Substitutions in a helical minibinder against a SUKH-1 family protein

The site on this target, an SMI1/KNR4 family (SUKH-1) protein from Flavobacteriaceae, poses a problem of mixed chemistry. Its strands and helices offer aromatic and aliphatic surface, while the surrounding loops are rich in aspartate and glutamate. A binder has to cover the nonpolar parts without stripping water from charged groups that it cannot pair.

Target sequence: MIQFEIENELITQEELEEFEQQLDGLKLPEDYKAHMLKYNGGITIEDYICGDNENIKFMYFLPIKYGSDTMENSLIAREDVLPINDIYIGAVRGGELCMSLGENNGSIYVFYSDGERIDLASSFTEFINGLSLM

Starting binder, 66 residues: MTEEELAAIHAHLLALEEFYSEQRRRVFEGRGTLSPEELREARQAVGAAFMRFLLAQAEVYRARRQ

Folding the sequences together gives this model.
């Protein structure tokens, strides 16, 4: 069972809902919300790879509200980069971890600066269950 | 764009990512030793490094898309 380290102040249910209201009617998946209430982002002490992809190293999830590298700040940077219903949620080494909130609500992929996209999971829970120690 | 220019761009993005990661690590490890003011300033540096990296990555993607 993976344990995440808490880097920032935890958010309340109300604060999470305030962030969600900034998403123009899109909703965060319930499994992702549960993680964010418990950890508000998070890093791992050990190194993990994503699924069977030995070259895709998990780095961190972004926090909401508290901290400086927030989900809110990342919303500014997604314009004309990500599909309209997608958000940044964290990072892998060399790439950005993204979640789709539209038709594929909760699916997770990595996005690289050359435009390459690698689908990692169909849900946040599947993504977490796919993390394995290097 | 030349191979040399692409390599320089990727090296720059890696440097920005490494700097951002280092700022995150500094804050995390310094929680017990940094003063409240030092911690606040260090968190501001994390935010600046984060936005610089993320915006640089977006700019590279847009330039390569043309």
């Amino acid at each position: 069972m993976i344990q995440f380290e808490i880097e920032n102040e935890l958010i309340t249910q109300e604060e999470l809902e305030e962030f969600e209201q900034q998403l123009d009617g899109l909703k965060l998946p319930e499994d992702y919300k549960a993680h964010m209430l418990k950890y508000n982002g998070g890093i791992t002490i050990e190194d993990y790879i994503c699924g069977d992809n030995e070259n895709i190293k998990f780095m961190y999830f972004l926090p909401i509200k508290y901290g400086s590298d927030t989900m809110e700040n990342s919303l500014i940077a997604r314009e004309d980069v990500l599909p309209i219903n997608d958000i940044y949620i964290g990072a892998v080494r060399g790439g950005e971890l993204c979640m789709s909130l539209g038709e594929n609500n909760g699916s997770i992929y990595v996005f690289y600066s050359d435009g390459e996209r690698i689908d990692l999971a169909s849900s946040f829970t599947e993504f977490i269950n796919g993390l394995s120690l290097m | 764009m030349t191979e040399e220019e692409l390599a320089a761009i990727h090296a720059h993005l890696l440097a920005l990512e490494e700097f951002y990661s280092e700022q995150r690590r500094r804050v995390f490890e310094g929680r017990g030793t940094l003063s409240p003011e030092e911690l606040r300033e260090a968190r501001q540096a994390v935010g600046a490094a984060f936005m610089r990296f993320l915006l640089a990555q977006a700019e590279v993607y847009r330039a390569r898309r043309q």

Every structure and binding effect described here was predicted by computation, not measured. In the starting model, the binder's first helix ran past target Gly94, Tyr60 and Glu7, and its second crossed Leu62, Ala77, Tyr88 and Phe111. Each variant was compared with the parent, meaning the best design up to that point.

The first variant changed serine 21 to isoleucine and alanine 58 to threonine, and ranked about level with the parent. In helix 1, the isoleucine reached target Met59 and Tyr60, where serine had no lasting partner. In helix 2, threonine only grazed target Ala77 and Val81, as alanine had. Lost contacts with target Asn73 and Ser74 may have offset the gain. Neither substitution was kept.

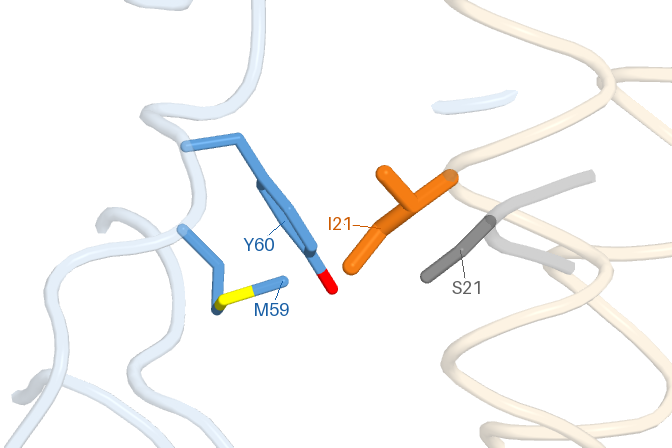
Serine 21 to isoleucine near target Met59 and Tyr60, with the old side chain gray, the new one orange and target residues blue. Each close-up shows one of several predicted models, with close polar atoms joined by dashes; a bond that most other predictions lack is treated as absent in the text.

Changing phenylalanine 50 to glycine and glutamine 57 to isoleucine was predicted to weaken binding. The ring had covered target Leu62, Asp69 and Ser74, and the glutamine had rested against Ser113. The variant could not be placed reliably on the target. Glycine removes a large nonpolar surface and loosens a helix, but either helix 2 substitution could have been responsible.

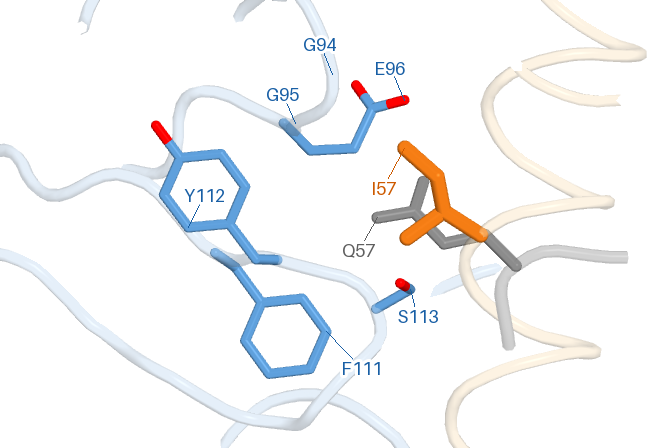
Glutamine 57 to isoleucine, with target Glu96, Phe111 and Ser113.

A variant with valine 46 to isoleucine and leucine 54 to asparagine ranked lower. Binder Val46 had touched target Asp69, and Leu54 had sat among Ser74, Ala77, Tyr88 and Glu96. No dependable complex emerged. Burying a polar amide in that partly nonpolar hollow may have been costly, although its effect was not separated from that of the isoleucine.

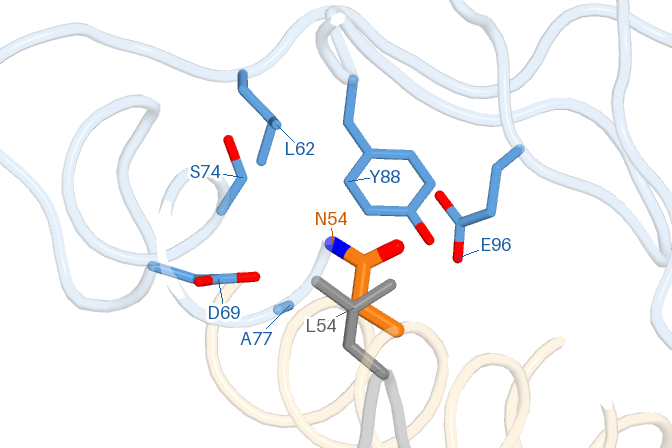
Leucine 54 to asparagine among target Ser74, Ala77, Tyr88 and Glu96.

Alanine 58 to leucine, made alone, was predicted to diminish binding. The alanine had lain just at the edge of target Ala77 and Val81, and with leucine the binder's placement became uncertain. The gap there may have been too small for a side chain of that length.

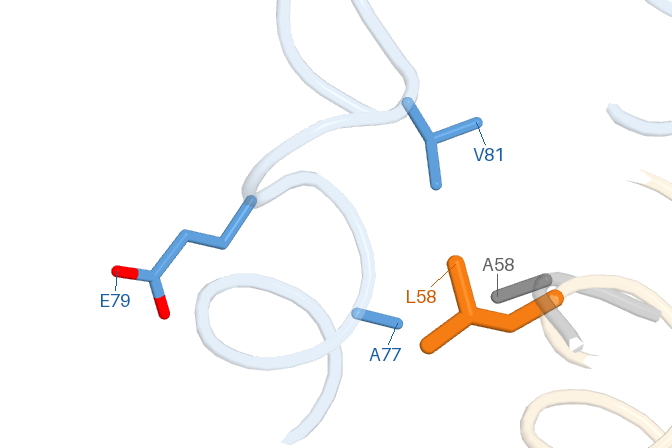
Alanine 58 to leucine near target Ala77, Glu79 and Val81.

Glutamate 17 to methionine, together with phenylalanine 53 to asparagine, was predicted to strengthen binding. The glutamate in helix 1 had hydrogen-bonded to the backbone of target Gly94; methionine gave up that bond and lay along Arg93, Gly94 and Gly95. A flexible, uncharged chain plausibly suited this loop, which adjoins the target's acidic Glu96. Binder residue 53 only skimmed Glu96 before and after, but could not be ruled out as a contributor. This variant became the parent.

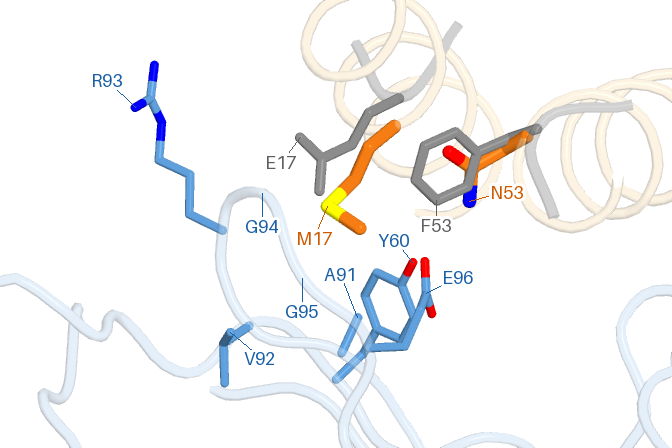
Glutamate 17 to methionine and phenylalanine 53 to asparagine, with target Arg93, Gly94, Gly95 and Glu96.

Glycine 47 to asparagine with phenylalanine 50 to leucine ranked much lower. The backbone of binder Gly47 had hydrogen-bonded to target Ser68, and Phe50 had covered Leu62 and Asp69. With no trustworthy model of the variant, crowding at 47 and reduced coverage at 50 both remained possible causes.

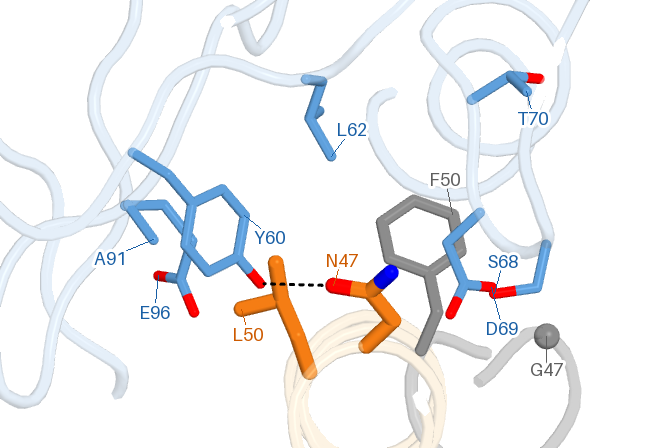
Phenylalanine 50 to leucine and glycine 47 to asparagine, with target Leu62, Ser68 and Asp69.

Leucine 54 to alanine and valine 60 to alanine left predicted binding essentially unchanged. Binder Ala54 kept only faint contact with target Ala77 and Glu96, and Ala60 lost the valine's contact with Ser113. The binder shifted, finding new contacts at target Ile43 and Glu7, which may have compensated. Leucine at 54 was evidently dispensable in this setting, but the parent was retained.

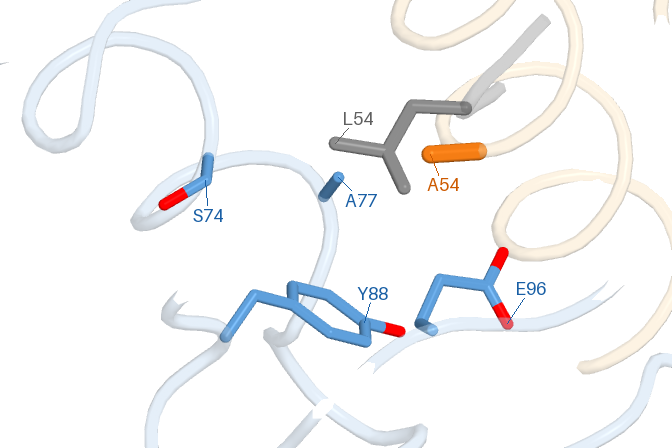
Leucine 54 to alanine, with target Ser74, Ala77, Tyr88 and Glu96.

The variant carrying methionine 17 to phenylalanine ranked lower. The ring spread onto target Met59, Ala91 and Val92 while keeping Arg93 and Gly94, but it left Gly95, and binder Leu14 lost Arg93. Touching more of the target did not help, perhaps because a rigid ring followed the loop less well than methionine.

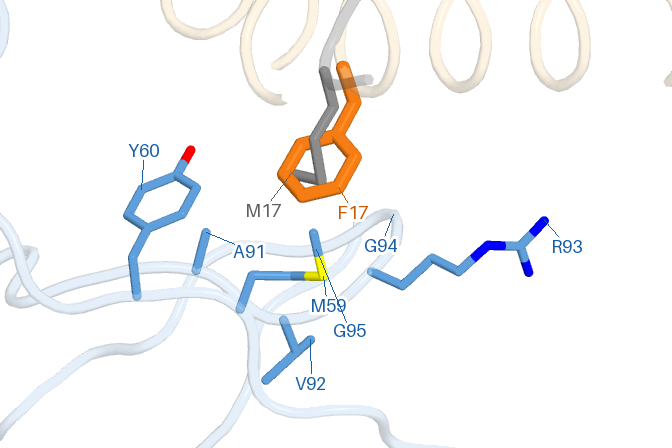
Methionine 17 to phenylalanine beside target Met59, Ala91, Val92, Arg93 and Gly94.

Phenylalanine 50 to asparagine was predicted to weaken binding sharply. The ring's contacts with target Leu62 and Asp69 went with it, and no convincing binding mode was found. As a single substitution, this showed that position 50 mattered in its own right, probably because a small polar amide cannot replace a broad nonpolar face against Leu62.

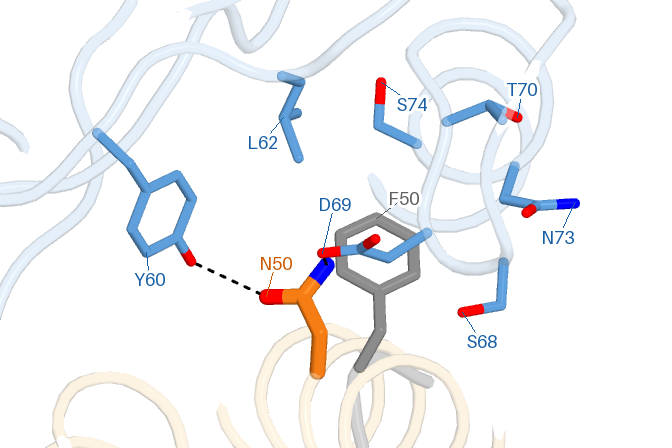
Phenylalanine 50 to asparagine, with target Tyr60, Leu62 and Asp69.

Tyrosine 20 to leucine was predicted to boost binding. The tyrosine in helix 1 had leaned on target Tyr60 and Asp69 and hydrogen-bonded to the latter, whereas leucine had no persistent partner. Elsewhere, binder His10 gained contacts with target Ser113 and Asp114, while Leu14 and Met17 left Arg93. The local contacts did not explain the improvement; removing a bulky ring may have let the helices settle differently. Leu20 entered the parent.

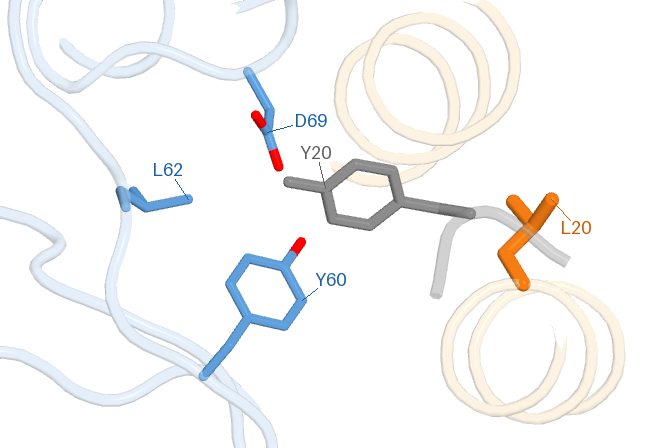
Tyrosine 20 to leucine near target Tyr60, Leu62 and Asp69.

With phenylalanine 28 to arginine, the design ranked much higher. The phenylalanine, late in helix 1, had lain against target Glu5, Glu7, Ile43 and Ile45, a largely acidic setting for an uncharged ring. Arginine formed salt bridges with target Glu46 and Asp47 and a hydrogen bond to the backbone of Ile45, while still resting against that residue. Its long stem and positive tip appeared to match both sides of the patch's chemistry. The binder shifted, bringing Met17 onto target Met59 and Leu14 back to Arg93, and this variant became the parent.

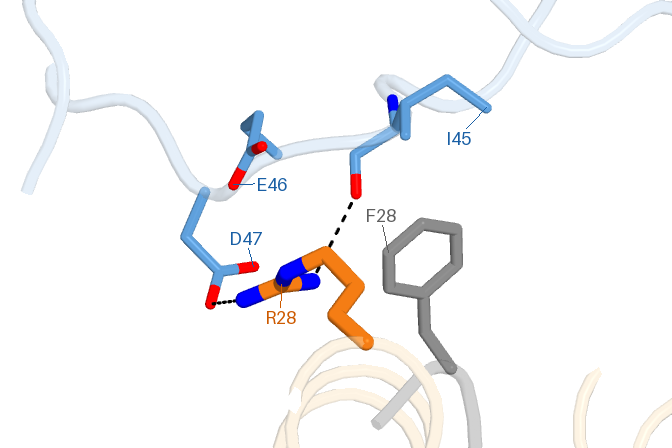
Phenylalanine 28 to arginine beside target Ile45, Glu46 and Asp47, with the old binder laid onto the new pose.

Glycine 47 to alanine and phenylalanine 50 to tyrosine were together predicted to diminish binding. The new methyl group met target Asp69, which glycine had only brushed. Tyrosine kept the ring's contacts with target Leu62, Ala91 and Glu96, adding Tyr60 and a hydrogen bond to the Gly90 backbone. However, binder Gln57 lost target Tyr88 and Phe111, so the added bulk may have disturbed the seating of helix 2. The parent stood.

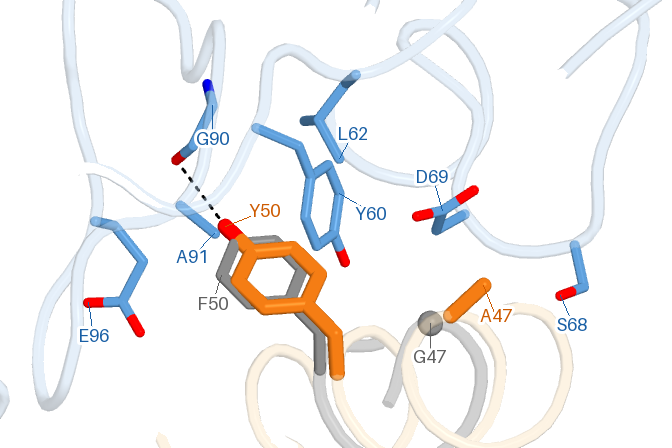
Phenylalanine 50 to tyrosine and glycine 47 to alanine, with target Tyr60, Leu62, Asp69 and Gly90.

Methionine 17 to valine ranked far below the parent. Valine still touched target Met59 but no longer reached Arg93, and binder Ser21 lost its hydrogen bond to that arginine. Valine is short and, being branched near the backbone, less suited to a helix. Together with the phenylalanine result, this suggested that position 17 needed reach and flexibility as well as nonpolar character.

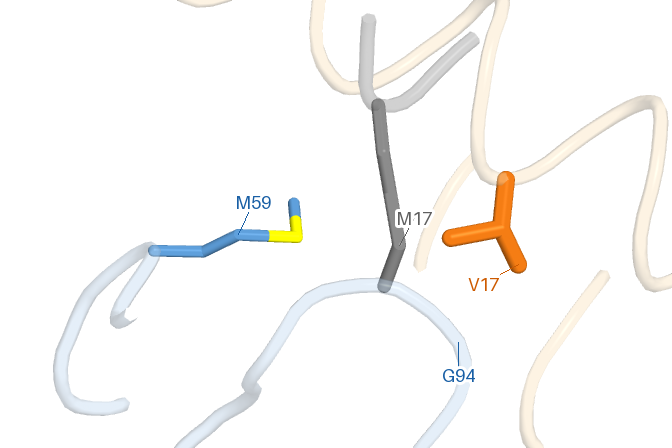
Methionine 17 to valine near target Met59 and Gly94, with the old binder laid onto the new pose.

Combining glycine 47 to lysine with alanine 48 to isoleucine was predicted to weaken binding greatly. The lysine formed a salt bridge with target Glu7 and lay against Tyr60 and Asp69, while isoleucine, like alanine, scarcely met Ser68. Binder Arg28 lost its hydrogen bond to target Ile45, and Ser21 its bond to Arg93. The new charge pair may have come at the expense of helix 1's fit.

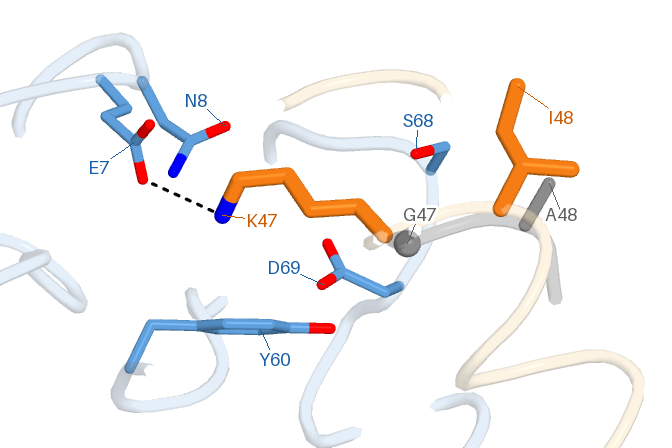
Glycine 47 to lysine and alanine 48 to isoleucine, with target Glu7, Tyr60, Ser68 and Asp69.

Leucine 54 to proline ranked much lower. The leucine had occupied the hollow formed by target Ser74, Ala77, Tyr88 and Glu96, and the variant had no reliable placement. Since alanine had been tolerated in an earlier parent, the likelier cause was proline's disruption of backbone hydrogen bonding in the middle of helix 2.

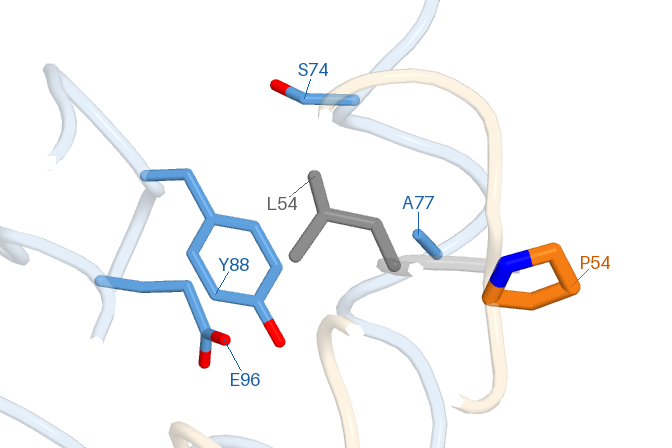
Leucine 54 to proline among target Ser74, Ala77, Tyr88 and Glu96, with the variant laid onto the earlier design's pose.

Arginine 25 to histidine with tyrosine 61 to tryptophan was predicted to diminish binding severely. Binder Arg25 had only fleeting contact with target Asp47. Tyr61 had fitted against target Val81, Phe111 and Ser113 and hydrogen-bonded to the backbone of Ser113 and Gly115. The complex could not be modelled with confidence. Tryptophan is larger and lacks the hydroxyl, but losing a positive charge near the acidic loop could also have mattered.

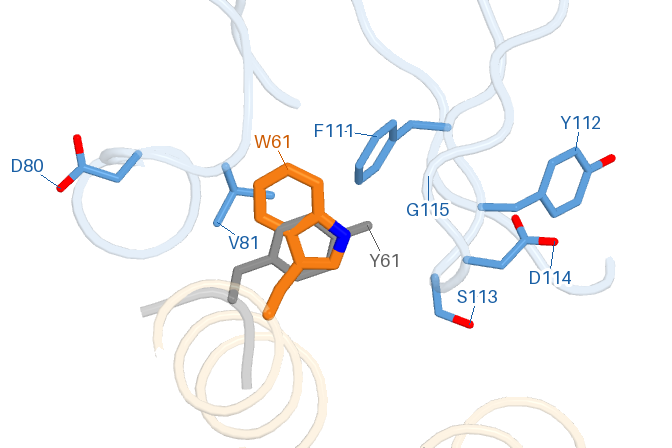
Tyrosine 61 to tryptophan, with target Val81, Phe111, Ser113 and Gly115.

The pairing of asparagine 53 to glutamate and leucine 54 to phenylalanine ranked far lower. Both binder positions had been near target Glu96, with Leu54 also against Ser74, Ala77 and Tyr88. No credible arrangement resulted, leaving repulsion between glutamates and an overfilled hollow as untested explanations.

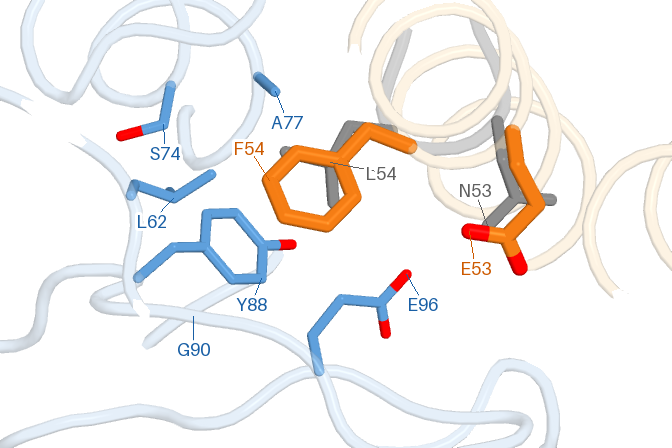
Leucine 54 to phenylalanine and asparagine 53 to glutamate, with target Ala77, Tyr88 and Glu96.

Glycine 47 to proline was predicted to weaken binding substantially. The glycine had passed close to target Tyr60, Ser68 and Asp69, and the variant's position on the target was unresolved. Proline probably distorted helix 2 or crowded this close approach.

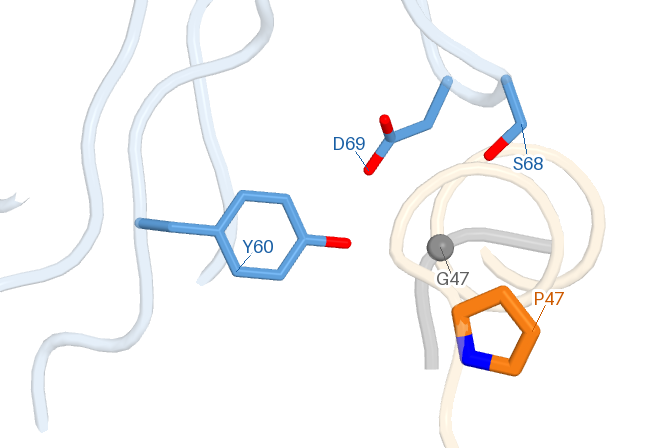
Glycine 47 to proline near target Tyr60, Ser68 and Asp69, with the variant laid onto the earlier design's pose.

Glutamate 18 to leucine and leucine 55 to tryptophan together ranked much lower. Binder Glu18 had rested against target Arg93, and Leu55 had grazed Ala77. In the variant they roughly traded sides, with Leu18 near target Ile76 and Trp55 against Met59 and Arg93. Binder Leu14, Met17 and Ser21 lost their hold on Arg93 or Met59, so the shifted arrangement apparently gave up more than it gained.

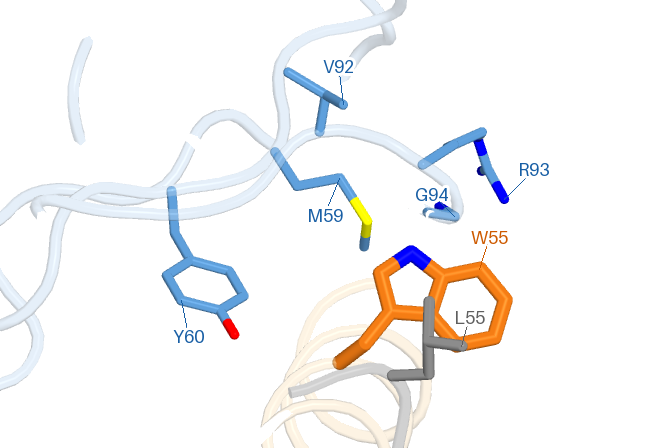
Leucine 55 to tryptophan near target Met59 and Arg93, with the old binder laid onto the new pose.

The best design overall carried glutamate 17 to methionine, tyrosine 20 to leucine, phenylalanine 28 to arginine and phenylalanine 53 to asparagine. It ranked far above the starting binder, and its interface was predicted with confidence.

Final sequence: MTEEELAAIHAHLLALMEFLSEQRRRVREGRGTLSPEELREARQAVGAAFMRNLLAQAEVYRARRQ

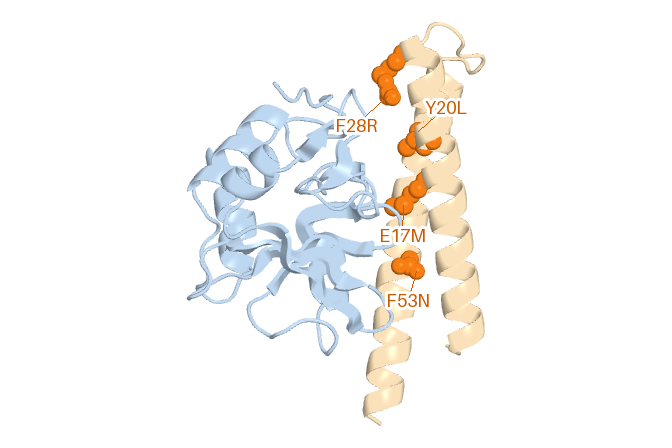
The whole final complex, with the target pale blue, the binder pale orange and side chains that differ from the start as orange spheres.

The predictions favored a binder with a nonpolar center and positive charges reaching the target's acidic loops. On helix 1, that meant arginine at 28 for target Glu46 and Asp47, a long, flexible, uncharged side chain at 17 for Met59 and Arg93, and leucine over tyrosine at 20. On helix 2, it meant phenylalanine at 50 against target Leu62, with Leu54 near Tyr88, although alanine at 54 was tolerated in one paired variant. Binder Gln57 and Tyr61 combined close fit with hydrogen bonds around target Phe111, while Arg24, Arg43, Arg62 and Arg65 paired with target carboxylates; none of these was tested alone.

The predictions disfavored proline at binder positions 47 and 54, asparagine at 50, valine or phenylalanine at 17, and leucine at 58. Every variant that replaced binder Gly47 ranked lower, though most carried a second substitution. Small side chains were the safer choice where helix 2 ran close to the target, and added contacts were of little predicted value when they cost existing ones.